Designing a minibinder for an Acholeplasma GNAT family acetyltransferase

The binder covers a mostly helical surface of its target, a GNAT family acetyltransferase from Acholeplasma, along with the adjoining loops. Nonpolar side chains lie among polar and charged ones across this surface.

Target sequence: MIFDKAFHELSHIELLEIMKLRQEVFMIEQQIYEVDIDSYDSVCRHLFIKRNGHIVSYARLILKDDEYHIGRIVTDKAFRKQGFSTSIIEYLKHKHESLKLSAQLQAVEFYKKLDFKPIGKKYKEAGIYHQKMVYINPNL

Starting binder sequence: MSRFAFLALLASGSGSGGSSAGNYTEAEIDAVAAFLTEMFERLARRRLPDPEDRRRRARAYRRRVRRFLREILARR

The predicted pose of the binder on its target:
Amino acid sequence: MIFDKAFHELSHIELLEIMKLRQEVFMIEQQIYEVDIDSYDSVCRHLFIKRNGHIVSYARLILKDDEYHIGRIVTDKAFRKQGFSTSIIEYLKHKHESLKLSAQLQAVEFYKKLDFKPIGKKYKEAGIYHQKMVYINPNL
Amino acid sequence: MSRFAFLALLASGSGSGGSSAGNYTEAEIDAVAAFLTEMFERLARRRLPDPEDRRRRARAYRRRVRRFLREILARR
């Protein structure tokens, strides 16, 4: 089951688990020193999957300049390779005419298999190379 | 504060009925900022050899986290 919530619909525990999961992956594992939370967190959609009552996979959806952007895509290390991120992304693909994201280079092939195409040049953000990618729903 | 103790504290503070994530008290903001800063300090001990540099960065991190938490969690 995919939860899809506005910021005000999140419980205190859900928000805490989201912040913790994002920091564990981006800061601890990927060694990014920058603050992960930002002002978009209060105005975005939060998408997540729970197992045993805890959030194990997450993404956020931001509407920016009339475009939908997926960001902060993370899955708990113990739950990877089980299709959780795929499920969240497929849920979003069925709801939106187009979706954009910024893929770390090691994830580009994963998003290509989900019908995202690279656009523009690679760029560096927080010391990591990224590739912007877009999905356009052929049926919307 | 351990991760479990922190979660138990927040759960007991919100257990009587509130469902809004946007209405944290200053004490809750402090507790969340402390928790997130502890994660940063764990990384800094592994990567930054100078104790003074680690302390300086942790203070800056905590201030920035608190500012963001106030901006997104503050009651109106």

At the start, the binder's first helix rests on target L16, and the loop after it reaches target L10 and H12. The second helix runs from target L16 to Y33, while the third covers target residues including V35, I37 and S42. All structures and binding effects here are computed, and only experiments could confirm them.

Each step makes one substitution in the reference, the best binder so far. A substitution is carried forward only if it improves on that design.

Problem 1. Judge the G22F variant: does predicted binding to the target drop?

Solution. No, it climbs. The loop glycine has no steady contact with the target, whereas phenylalanine nestles against target F7, L10, H12 and L15. The ring probably helps by covering a largely nonpolar patch that glycine cannot reach. G22F joins the reference.

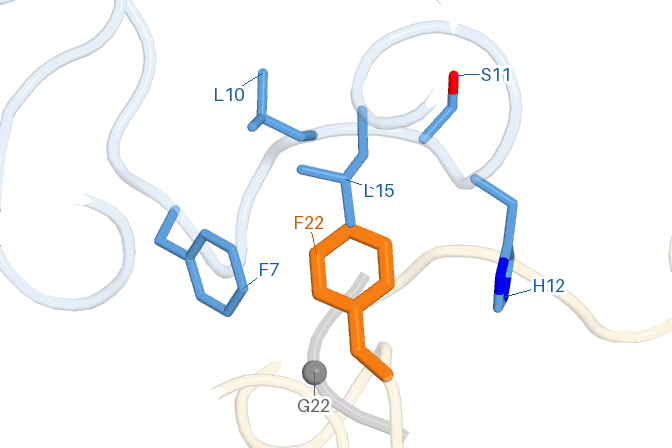
G22F, with the old residue in gray, the new side chain in orange, and target F7, L10, S11, H12 and L15 in blue. Here and below, any dashes link polar atoms that lie close in one sampled model; the text counts only contacts that most of the models share.

Problem 2. Determine whether R64W retains, exceeds or falls short of the reference's predicted binding.

Solution. It falls far short. Arginine in the third helix only grazes target V35. The tryptophan variant cannot be placed reliably on the target, so contacts do not explain the loss.

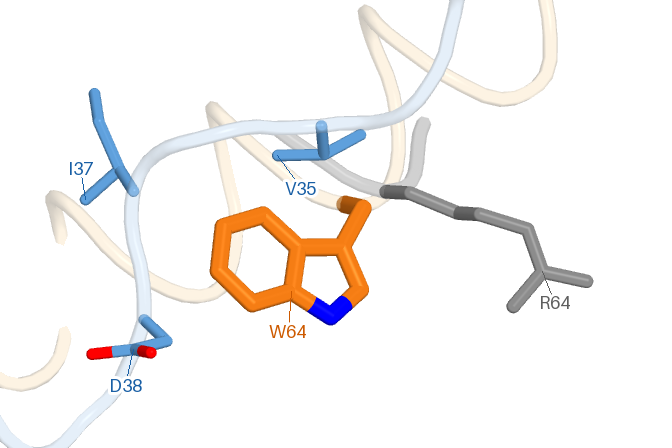
R64W with target V35, I37 and D38.

Problem 3. Suppose someone swaps in L73Y. Would that be an upgrade for modelled binding?

Solution. No, a large downgrade. This leucine, late in the third helix, lightly touches target F7 and L15. With tyrosine, no dependable bound arrangement emerges. The bigger, more polar side chain may not fit, though that is conjecture.

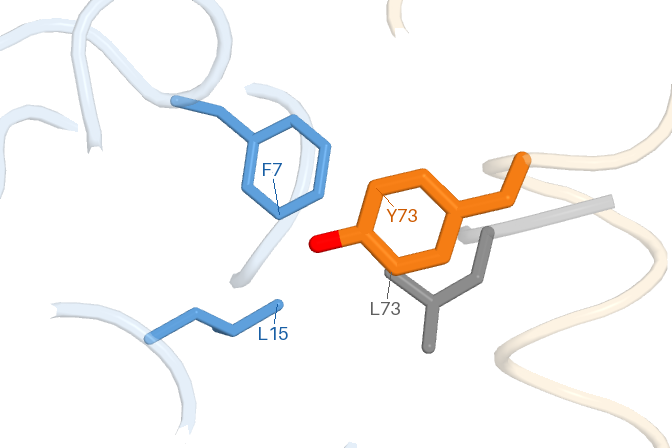
L73Y with target F7 and L15.

Problem 4. Does predicted binding drop with L43M?

Solution. No, it holds steady. Leucine in the second helix lies against target M27, Q31 and Y33. Methionine keeps M27 and Y33 and trades Q31 for target I28, apparently an even exchange between similarly sized nonpolar side chains.

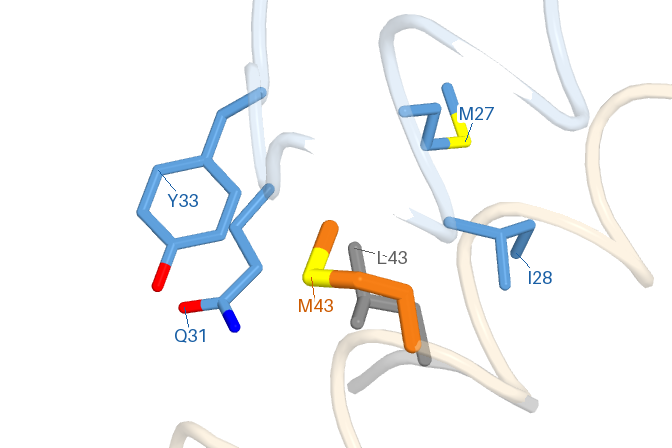
L43M with target M27, I28, Q31 and Y33.

Problem 5. Is R47M expected to retain, exceed or fall short of the reference's binding?

Solution. It is expected to retain it. Both residues lean on target Q31 from the second helix, suggesting that this contact needs no charge. Elsewhere, binder R46 gains a hydrogen bond to the backbone of target I28 and binder R64 meets target V35, while binder V32 leaves target M19.

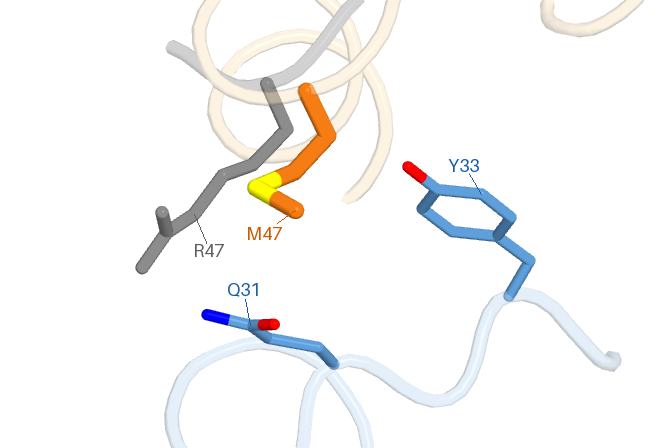
R47M with target Q31 and Y33.

Problem 6. Would swapping in S16T upgrade computed binding?

Solution. No, it is more of a wash. The loop serine has no lasting target contact, and threonine merely brushes target H12. Binder R46 gains a hydrogen bond to the backbone of target I28, and binder R64 a salt bridge with target E34, without evident benefit.

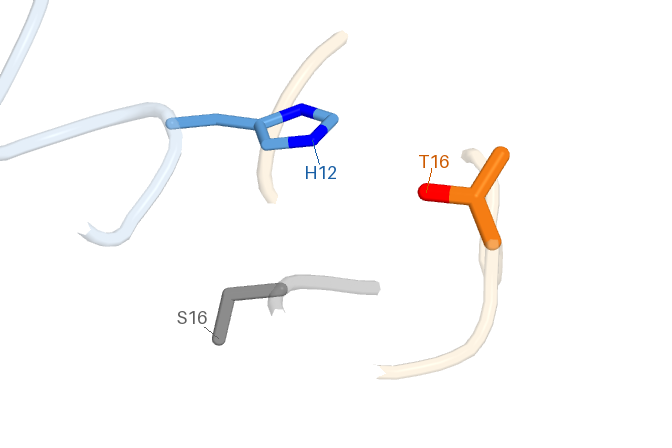
S16T with target H12, the old binder laid onto the new pose.

Problem 7. Judge the F22N variant: does modelled binding drop?

Solution. Yes, it drops. The loop gives up the ring's packing against target F7, L10, H12 and L15, and asparagine only skims target F7 and H8. Gains elsewhere, including a backbone hydrogen bond from binder S20 to target H12, do not compensate. As with glycine, a small residue seems to leave this patch poorly covered.

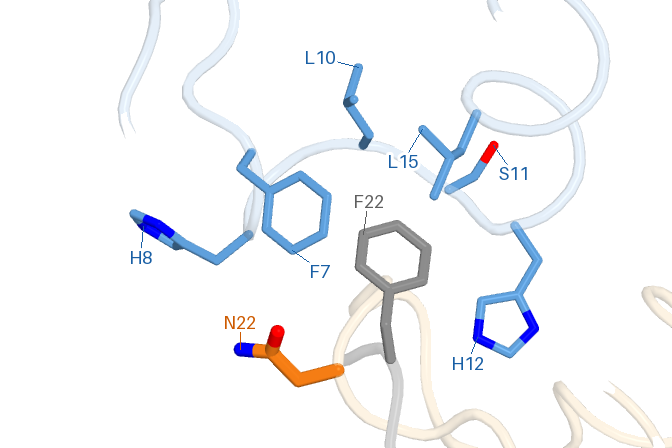
F22N with target F7, H8, L10, S11, H12 and L15.

Problem 8. Determine how F6W compares with the reference in predicted binding.

Solution. It roughly matches it. Either aromatic side chain rests on target L16 from the first helix. The larger ring system finds no additional partner, which may be why it brings no advantage.

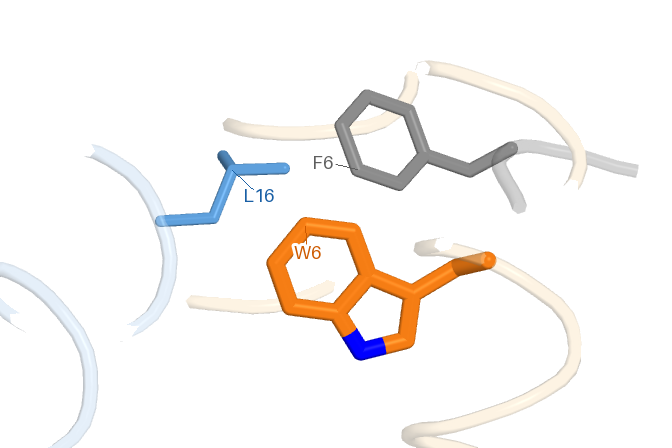
F6W with target L16.

Problem 9. Suppose someone swaps in L69R. Is an upgrade in binding predicted?

Solution. No, a large downgrade. Leucine in the third helix is in light contact with target M19 and I37, while arginine finds no steady partner and the binder shifts. Binder F22 loses target L10, H12 and L15 and picks up H8, and binder Y24 forms hydrogen bonds to the backbone of target L10 and S11. A long, charged side chain plausibly fits this nonpolar spot badly, disturbing packing elsewhere.

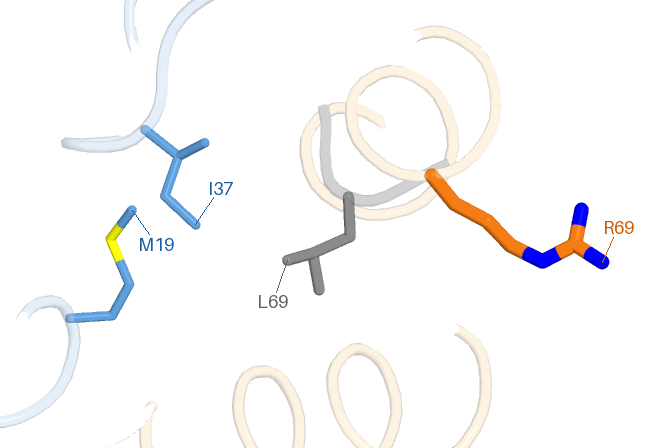
L69R with target M19 and I37.

Problem 10. Judge L69I: does computed binding drop?

Solution. Yes, it drops sharply. Leucine's slight contacts with target M19 and I37 give way to a complex too uncertain to interpret. Isoleucine is just as nonpolar, so charge cannot explain both results at this position. Leucine's particular shape may matter, and isoleucine's branching near the backbone is generally less suited to a helix.

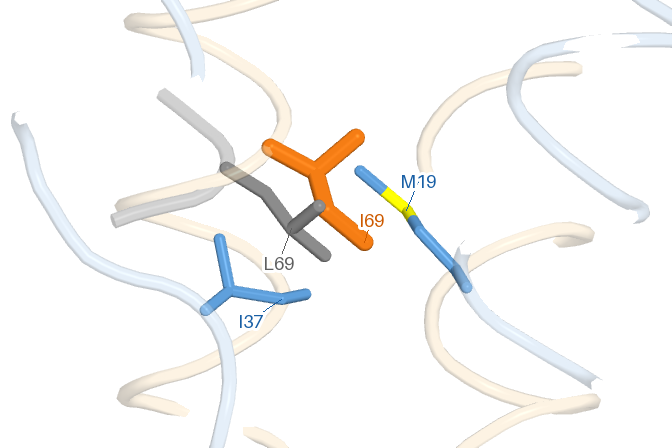
L69I with target M19 and I37.

Problem 11. Determine whether F68V retains, exceeds or falls short of the reference's modelled binding.

Solution. It exceeds it. Phenylalanine in the third helix contacts target V35, I37 and D38. Valine keeps the latter two, and nearby binder V65 now reaches target I37. The smaller side chain may let the helix settle more snugly against this target loop. F68V joins G22F in the reference.

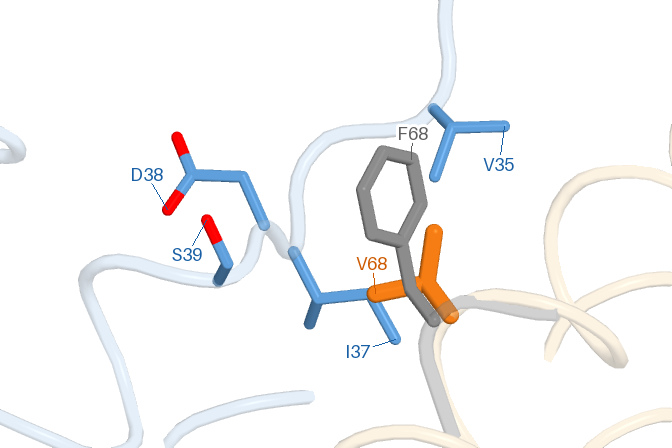
F68V with target V35, I37, D38 and S39.

Problem 12. Would L48P be an upgrade for predicted binding?

Solution. No, a large downgrade. Leucine, in the loop after the second helix, presses against target Y33, and proline loses that contact. Binder R47 also trades its packing on target Q31 for a hydrogen bond to Y33. Lost nonpolar contact and proline's restricted backbone could both contribute.

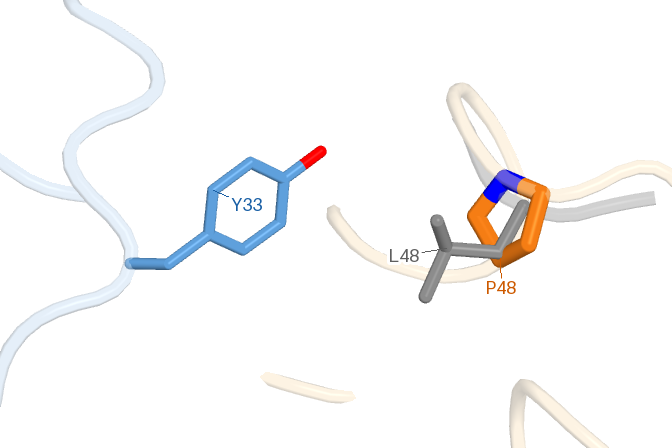
L48P with target Y33.

Problem 13. Does modelled binding drop in the R3I variant?

Solution. No, it holds steady. Arginine in the first helix has no stable target contact. Isoleucine reaches target L16, but binder A11 loses target H12, and the two changes may offset each other.

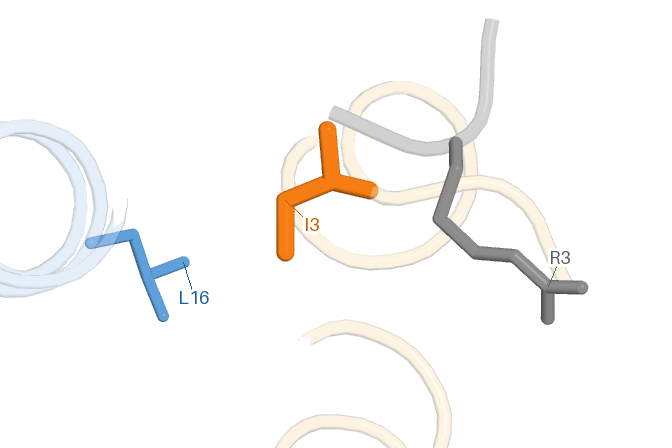
R3I with target L16.

Problem 14. Does E71Q retain, exceed or fall short of the reference's computed binding?

Solution. It retains it. Glutamate in the third helix scarcely reaches target S39, and glutamine has no consistent contact, so the charge appears dispensable. Binder F4 and A11 lose their respective contacts with target K20 and H12 at little apparent cost.

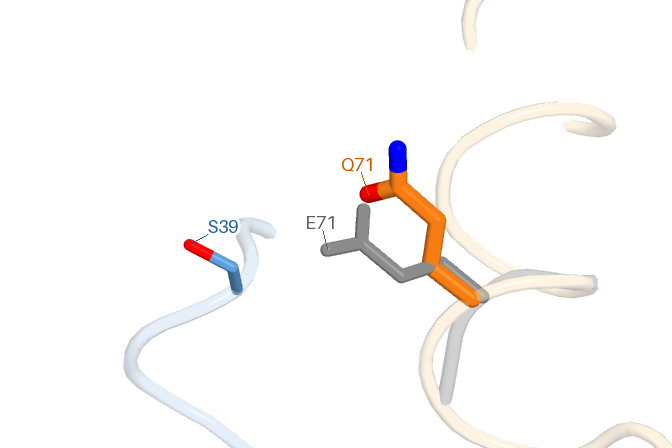
E71Q with target S39.

Problem 15. Suppose someone swaps in M39R. Would predicted binding improve?

Solution. No, it is about even. Methionine in the second helix lies against target Q23, E24 and I28. Arginine forms a salt bridge with target E24 and hydrogen bonds to target Q23 and the K20 backbone. It also packs against K20, close to its positive charge, and that repulsion, with packing lost elsewhere, may cancel the gains.

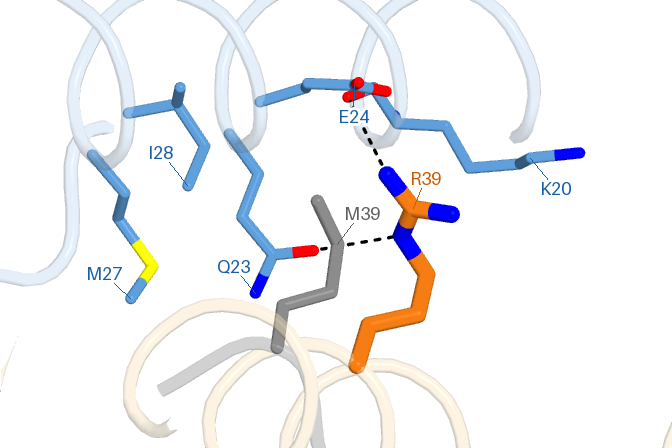
M39R with target K20, Q23, E24, M27 and I28.

Problem 16. Judge the M39N variant: is binding predicted to drop?

Solution. No, it holds steady. In place of methionine's contacts, asparagine touches target K20 and forms a hydrogen bond to target Q23, while binder V32, F35 and L36 each lose some packing. As with arginine, binder L43 takes up contact with target Q23 and E24, which may explain this position's tolerance.

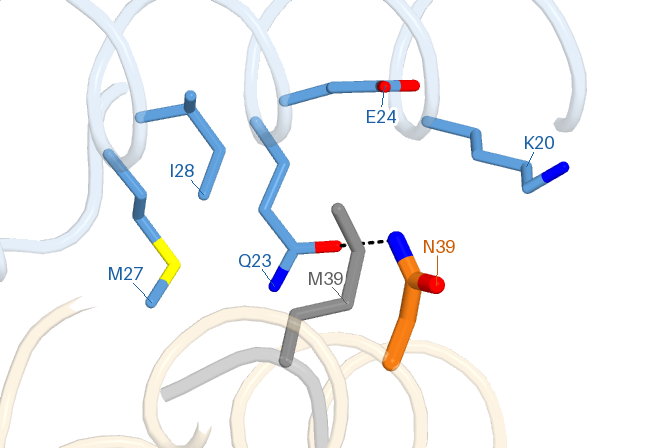
M39N with target K20, Q23, E24, M27 and I28.

Problem 17. Determine whether F40D retains, exceeds or falls short of the reference's predicted binding.

Solution. It falls far short. Phenylalanine in the second helix sits against target M27 and Y33, and aspartate keeps only M27. Binder R57 moves onto target Y33 without rescuing the design. The likely cost is replacing a broad ring with a short, charged group on a nonpolar surface.

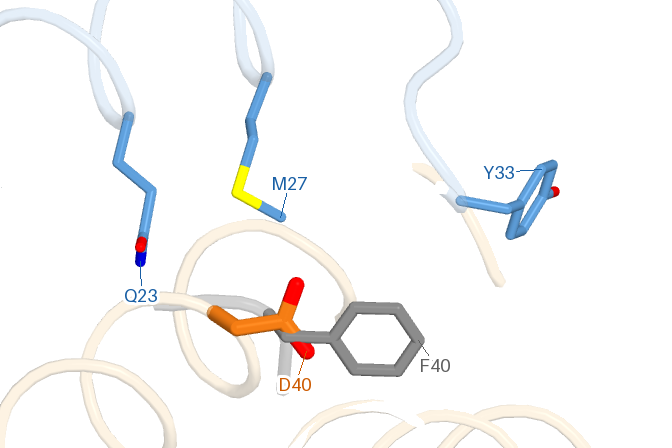
F40D with target Q23, M27 and Y33.

The best design is G22F+F68V, which has a confidently modelled interface and is predicted to bind far better than the starting binder.

Final binder sequence: MSRFAFLALLASGSGSGGSSAFNYTEAEIDAVAAFLTEMFERLARRRLPDPEDRRRRARAYRRRVRRVLREILARR

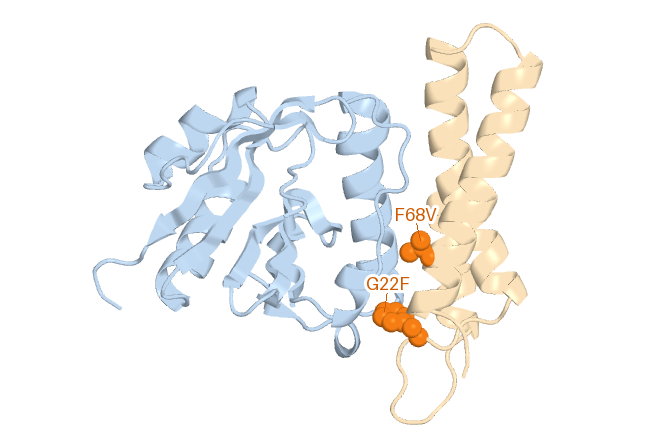
The whole final complex, with the target in pale blue, the binder in pale orange and the G22F+F68V side chains as orange spheres.

The predictions favor a large nonpolar ring at binder position 22, covering target F7, L10, H12 and L15, and a compact valine at position 68, beside target I37 and D38. They also favor keeping binder F40 against target M27 and Y33, and binder L48 against Y33. Binder Y24, L36 and Y61 add packing and hydrogen bonds at target H12 or Q23, though no step tests them.

The substitutions tried at binder positions 3, 6, 16, 39, 43, 47 and 71 leave predicted binding about level, even when they add a salt bridge. The predictions argue against a small residue at binder position 22, aspartate at 40, proline at 48, and the bulky aromatics tried at 64 and 73. At 69 they favor leucine over both arginine and isoleucine, so light contact with the target does not mean that a position is free to change.